# Side-chain swaps in a nanobody against ATP synthase subunit delta

The target is ATP synthase subunit delta from the Parcubacteria group, and this sequence may cover just one domain of it.

Target sequence: MKIAATYARALFDLIENDGSKKAATYLSNLDGVLKRRGHQRLLPQIFNQYQRLELSKQRSEKQQEVTPEQERTRHLLELYRKLTQTV

The binder is a nanobody of 124 residues.

Starting sequence: QVQLQESGGGLVQAGGSLRLSCAASGRTDDIFAYGWFRQAPGKEREFVATVSRIIDFTVYADFVKGRFTLSRDNAKNMVYLQMNSLKPEDTAVYYCGASRSFLISRRPEKYDYWGQGTQVTVSS

A model of the two together, with the target as the first chain:
């Protein structure tokens, strides 16, 4: 298992959950962790692995087939959630 | 809303040195990286070097081979390219670019803002 891929997955998951507005903070925090562990040399590999995760996500989303029936079901589920949400 | 201004180009003999400067103004808070690119007549814009604005991380093109050094001064919003041991094939217009993408990239299409360029001419 490559350590760089582990760092890239963690960074990717954090940004996906919290949005791009915290990306500078997460990048700075990652750099701090890398310095403490002596792993700064992995940054090129981490960025390459991060980019692969982004491209893989985009391809999966574009290749997903969605039938009219599946879209109707999705809309109904979204409406159900809105109508049954508690404050 | 970021403006970039290059300076420091000129004519120099082979083996000489030049220092290029790039002044960034405007809303630089959103910038993650600054890069230097170059373009000779009839050629596509070529990656030279890039540096993160956030962390201490710099990438150079292979042809640089230690001849160029990229540095930055975030307090002054300045980026510098020290070019030593210049060769006639380094003759080009040099452009400063700035990117809002946190991924450091060698690809010019990943840069959102560009300066006007500064001419570097190396005579044999």

The site lies on the target's helices, where nonpolar Ala23, Ala24, Leu27, Leu43, Pro44 and Phe47 sit alongside Tyr50 and polar residues such as Asp31, Gln51 and Glu54. The nanobody meets it with Phe32 in CDR1, Ile54, Ile55 and Phe57 in CDR2, and Phe102, Leu103 and Ile104 in CDR3. Numbering is sequential along each chain and follows no antibody scheme.

Every structure and binding outcome here is computed, and none is measured. All swaps are in the binder, and each variant is built from and compared with the running best.

## Phe32Trp

What does a larger ring in CDR1 do? Phe32Trp is predicted to diminish binding. Phe32 lies against the target's Ala23 and Ala24, whereas the tryptophan variant has no reliable placement. The bulkier ring may fit this patch poorly.

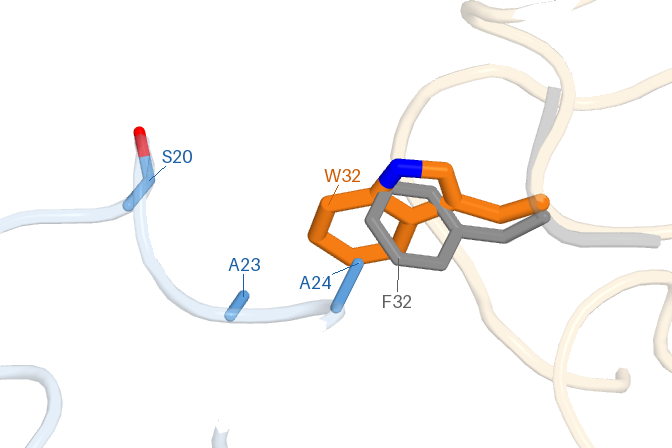
Phe32Trp is overlaid on the earlier pose near target Ala23 and Ala24, with the old side chain gray, the new one orange and target residues blue. Only one of the repeated predictions is pictured each time, with dashes for its possible hydrogen bonds; a bond that most other predictions lack is treated as absent in the text.

## Ile55Lys

How does a positive charge fare in CDR2? The predicted effect of Ile55Lys is negative. Ile55 touches the target's Leu27, Asp31 and Leu43. Lysine could in principle pair with the aspartate, but no dependable complex emerges, perhaps because the two leucines need a nonpolar partner.

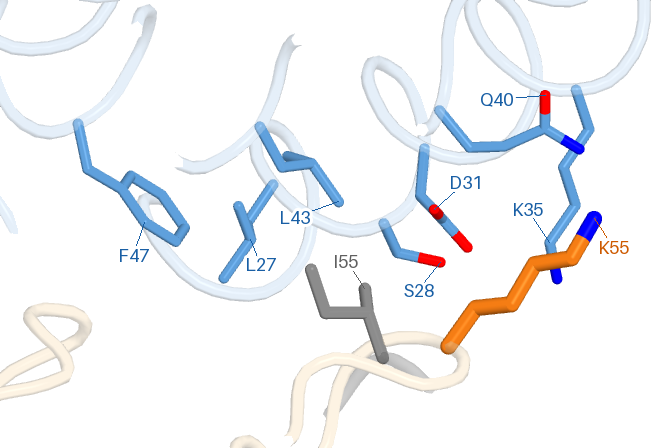
Ile55Lys is overlaid on the earlier pose near target Leu27, Asp31 and Leu43.

## Leu103Thr

What about a small polar residue in CDR3? Leu103Thr is predicted to boost binding. Threonine keeps leucine's contacts with the target's Phe47, Tyr50 and Gln51 and adds a hydrogen bond to Gln51, a plausible source of the gain. This variant becomes the running best.

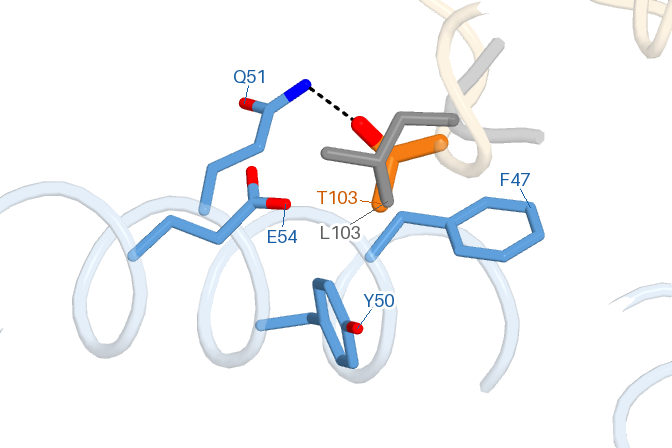
Leu103Thr is shown with target Phe47, Tyr50 and Gln51.

## Phe57Arg

Can arginine replace a CDR2 ring? Phe57Arg is predicted to be strongly deleterious. Phe57 covers the target's Leu43, Pro44 and Phe47, and with arginine the binding position becomes uncertain. This nonpolar patch probably offers little in return for burying a charge.

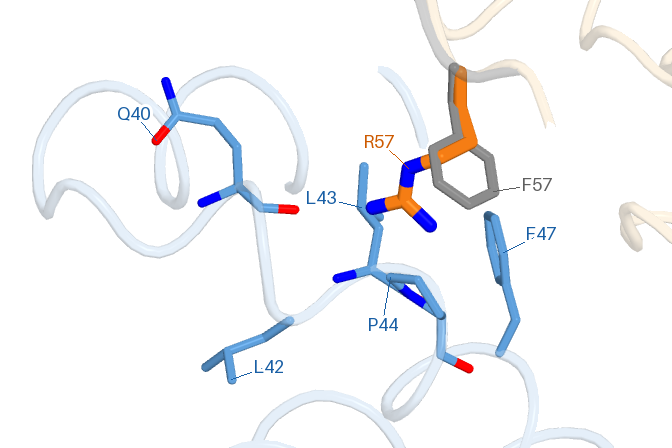
Phe57Arg is overlaid on the earlier pose near target Leu43, Pro44 and Phe47.

## Ile54Leu

Does it matter where a side chain branches? Ile54Leu is predicted to diminish binding sharply. Ile54 rests on the target's Ala24 and Leu27, but its isomer gives no trustworthy complex. The two are similarly hydrophobic, so shape is the likelier explanation.

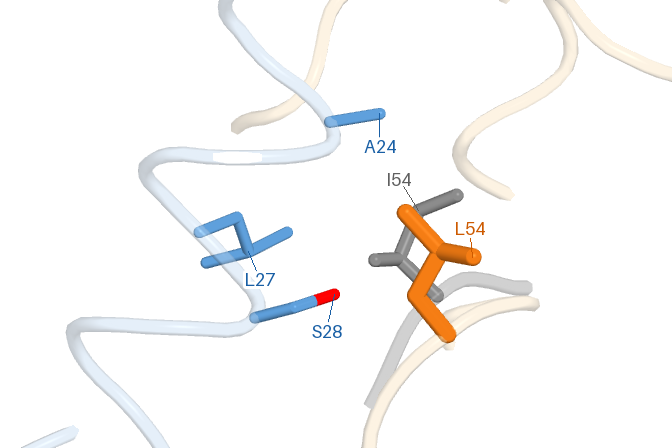
Ile54Leu is shown with target Ala24, Leu27 and Ser28.

## Ile54Leu/Phe57Lys/Ser105Val

What if Ile54Leu comes with Phe57Lys and Ser105Val? The predicted effect is strongly negative, and the binder cannot be placed with confidence. The swaps alter both CDR2 residues just examined, plus a CDR3 serine that grazes the target's Gln51. Ile54Leu is unfavorable alone, so this says little about the other two.

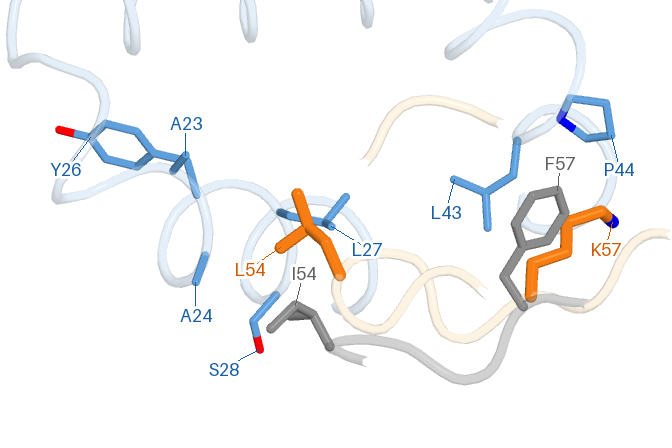
Ile54Leu and Phe57Lys are overlaid on the earlier pose near target Ala24, Leu27, Leu43 and Pro44.

## Phe32Val/Phe102Gly/Ile104Gly

What happens when three side chains shrink? Phe32Val/Phe102Gly/Ile104Gly is predicted to be highly deleterious. Beforehand, Phe102 reaches the target's Leu11, Ile15, Leu27 and Tyr50, Ile104 meets Phe47, and Phe32 covers the two alanines. Afterward, no clear pose remains. Lost nonpolar surface and a floppier CDR3 could both contribute.

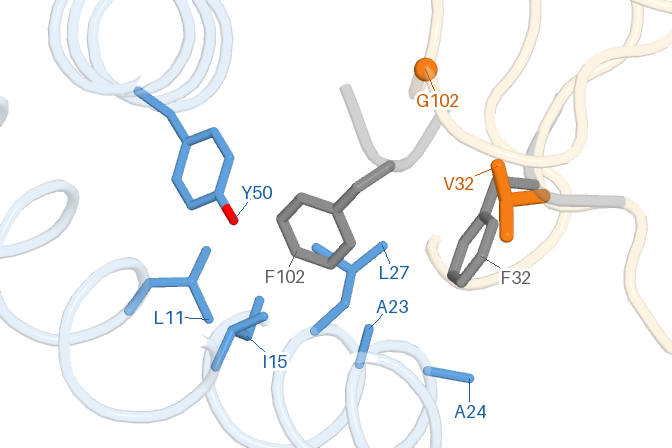
Phe102Gly and Phe32Val are overlaid on the earlier pose near target Leu11, Ile15, Ala23 and Ala24.

## Phe32Leu/Ser52Ala/Thr103Leu

How does a return to leucine at 103 combine with Phe32Leu and Ser52Ala? The set is predicted to diminish binding greatly, and its placement is unreliable. It removes the CDR1 ring, the hydroxyl of a CDR2 serine that brushes the target's Leu27, and the threonine that bonds to Gln51. Their separate effects cannot be told apart here.

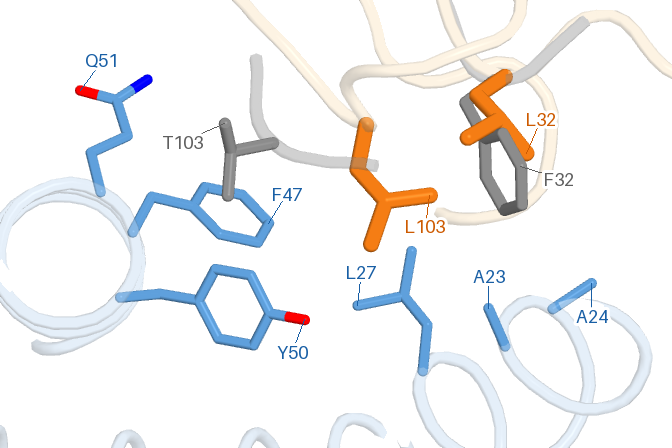
Thr103Leu and Phe32Leu are overlaid on the earlier pose near target Ala23, Ala24, Tyr50 and Gln51.

## Ile104Met

What does an unbranched chain do at 104? Ile104Met is predicted to be beneficial. Both residues lean on the target's Phe47, so the contacts do not explain the gain, though flexible methionine may settle better against the ring. The running best now carries Thr103 and Met104.

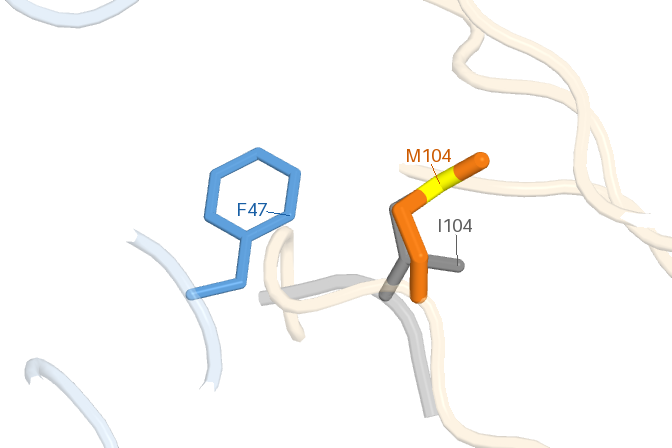
Ile104Met is shown with target Phe47.

## Phe32Leu/Phe57Lys/Ser105Thr

How do Phe32Leu, Phe57Lys and Ser105Thr fare together? Their predicted effect is strongly negative, with no convincing complex. Ser105 has no consistent target contact here, but both phenylalanines do. Lysine beside the target's Leu43, Pro44 and Phe47 may suffer as arginine does, although it is not tested alone.

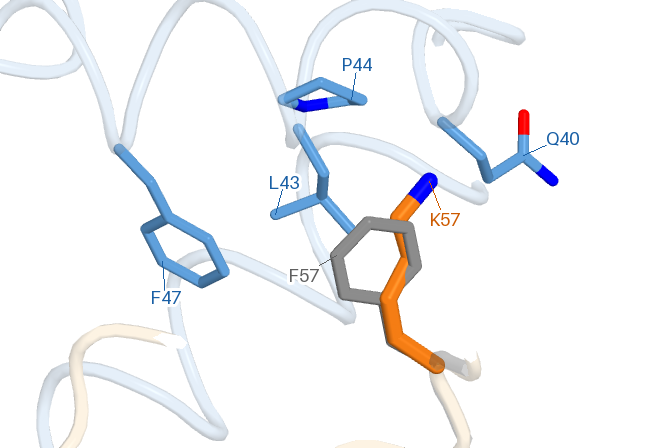
Phe57Lys is overlaid on the earlier pose near target Leu43, Pro44 and Phe47.

## Ile55Leu/Asp56Glu/Phe102His

What comes of three swaps between related residues? Ile55Leu/Asp56Glu/Phe102His is predicted to be very deleterious, and the pose is left unresolved. Asp56 makes no lasting target contact, whereas Ile55 and Phe102 both touch the target's Leu27 and nearby nonpolar residues. Altered branching at 55 or a more polar ring at 102 could be responsible.

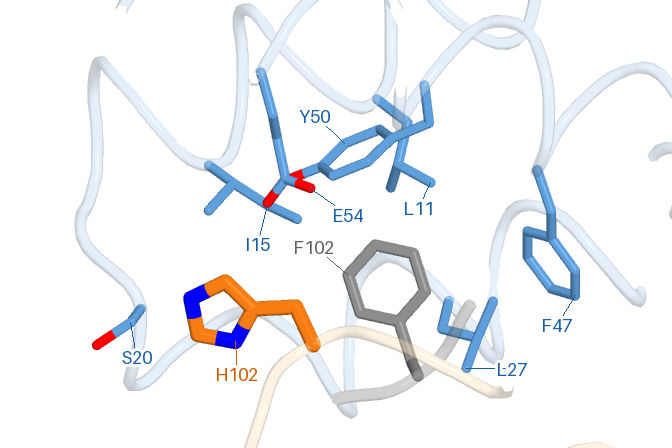
Phe102His is overlaid on the earlier pose near target Leu11, Ile15, Leu27 and Tyr50.

## Phe32Leu

What does Phe32Leu do by itself? It is predicted to diminish binding substantially. Leucine still reaches the target's Ala24 but loses Ala23, and the hydrogen bond from binder Thr103 to target Gln51 also disappears. A change in CDR1 thus seems to affect how CDR3 sits.

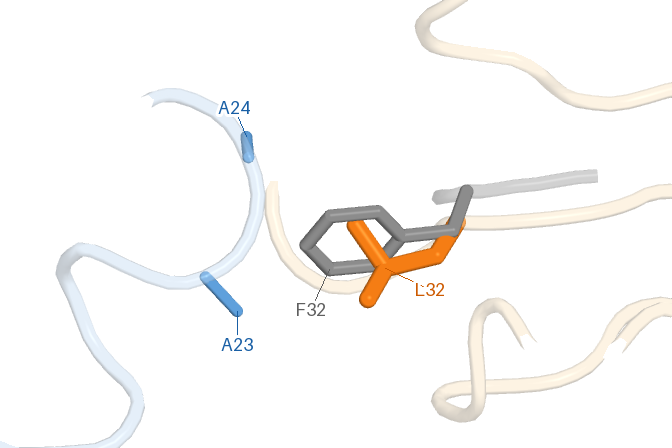
Phe32Leu is shown with target Ala23 and Ala24.

## Arg100Asn/Phe102Met/Thr103Ile

What follows from three swaps within CDR3? Arg100Asn/Phe102Met/Thr103Ile has a large negative predicted effect, and the pose shifts. Met102 meets only the target's Glu54, in place of phenylalanine's spread over Leu11, Ile15, Leu27, Phe47 and Tyr50. Ile103 lies against Leu27 and Tyr50, without the bond to Gln51. Neither residue at binder position 100 holds a regular contact.

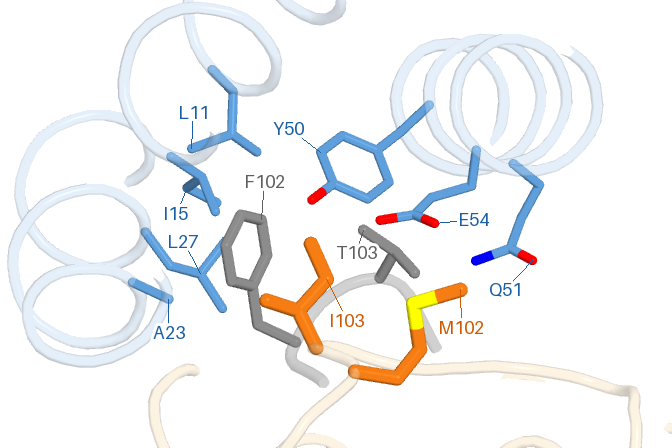
Thr103Ile and Phe102Met are shown near target Leu27, Tyr50 and Glu54, with the old binder overlaid on the new pose.

## Phe32Val/Phe57Ile/Phe102Trp

What if all three interface phenylalanines change? Phe32Val/Phe57Ile/Phe102Trp is predicted to be severely deleterious, and no credible pose is found. The rings facing the target's alanines and its Leu43/Pro44 patch give way to smaller chains, while the one by Tyr50 grows. All stay hydrophobic, which suggests that shape matters too.

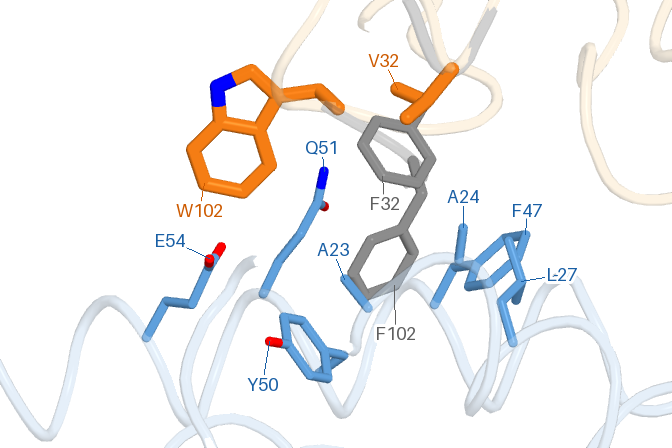
Phe102Trp and Phe32Val are overlaid on the earlier pose near target Ala23, Ala24, Leu27 and Tyr50.

## Phe32Ile/Ile55Thr/Phe102Leu

How do smaller residues in all three loops fare? Phe32Ile/Ile55Thr/Phe102Leu is predicted to diminish binding steeply. Two rings are lost, and a hydroxyl enters the position facing the target's Leu27, Asp31 and Leu43. The resulting placement is too uncertain to single out any swap.

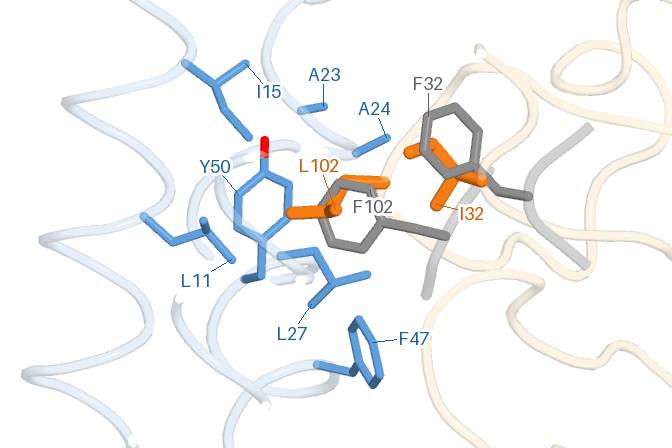
Phe102Leu and Phe32Ile are shown with target Ala23, Ala24, Leu27 and Tyr50.

## Phe32Leu/Arg100Asn/Thr103Ile

What happens when Phe32Leu joins Arg100Asn and Thr103Ile? The predicted effect is positive, and all three swaps enter the running best, alongside Met104.

The pose shifts. Leu32 now covers both of the target's alanines, and Asn100 lightly brushes its Ser20. Ile103 gives up Phe47 and Gln51, keeps Tyr50 and takes up Leu27. The binder's Phe102 leaves target Leu11, Ile15 and Leu27 and gains Glu54. In CDR2, Ile54 adds the target's Ser28, and Val59 reaches its Phe47.

Phe32Leu is unfavorable alone, and the other two swaps fare badly with Phe102Met. The gain therefore appears to depend on the combination and its new seating.

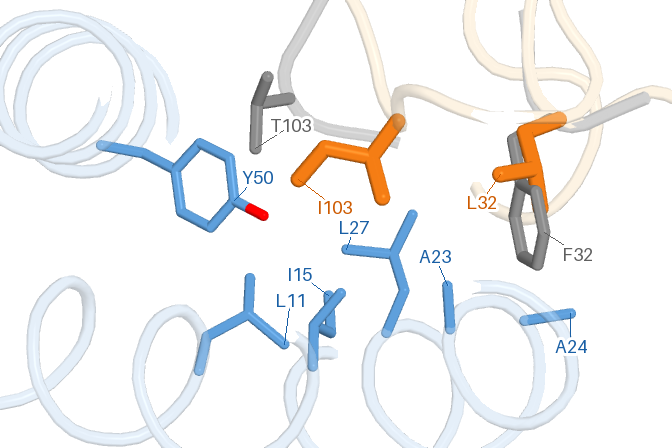
Thr103Ile and Phe32Leu are shown near target Ala23, Ala24, Leu27 and Tyr50, with the old binder overlaid on the new pose.

## Phe57Ile

Can a nonpolar chain without a ring serve at 57? Phe57Ile is predicted to be strongly deleterious. Phe57 still spans the target's Leu43, Pro44 and Phe47, and isoleucine leaves the complex poorly defined. Since arginine also fares badly, the broad, flat, uncharged ring is probably what this patch favors.

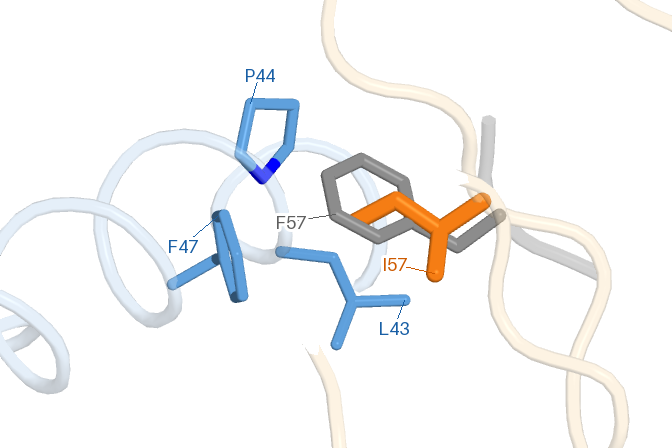
Phe57Ile is shown with target Leu43, Pro44 and Phe47.

## What this target wants from a binder

The best design overall differs from the start by Phe32Leu/Arg100Asn/Leu103Ile/Ile104Met. It is predicted to bind far better than the starting nanobody, with moderate confidence in the modelled interface.

Final sequence: QVQLQESGGGLVQAGGSLRLSCAASGRTDDILAYGWFRQAPGKEREFVATVSRIIDFTVYADFVKGRFTLSRDNAKNMVYLQMNSLKPEDTAVYYCGASNSFIMSRRPEKYDYWGQGTQVTVSS

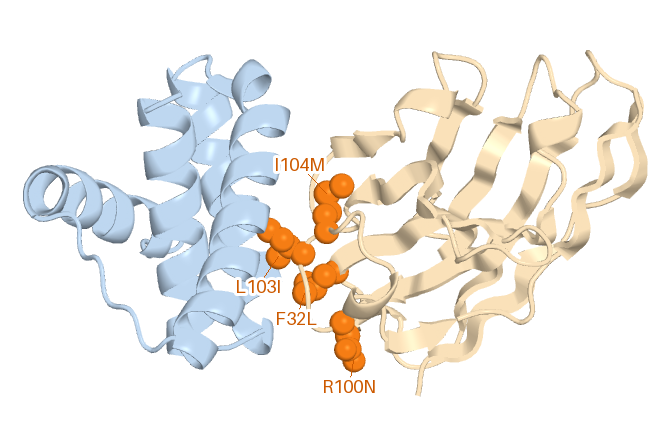
The final complex has the target in pale blue, the binder in pale orange and the side chains that differ from the start as orange spheres.

The predictions favor a closely fitted, nonpolar CDR2: Ile54 on the target's Ala24, Leu27 and Ser28, Ile55 on its Leu27, Asp31 and Leu43, and Phe57 on its Leu43, Pro44 and Phe47. In CDR3 they favor methionine at 104 against target Phe47, and phenylalanine at 102 beside Tyr50, although position 102 is never changed alone.

Positions 32 and 103 depend on context. Phenylalanine and threonine suit the original pose, while leucine and isoleucine, together with Asn100, suit the shifted one. The final model also has polar links, none tested in isolation: binder Ser105 and Arg106 hydrogen-bond to target Gln51 and Asn48, respectively, and binder Lys110 forms a salt bridge with target Glu54.

The predictions argue against positive charge at binder positions 55 and 57, loss of the ring at 57, leucine at 54, and tryptophan or a lone leucine swap at 32.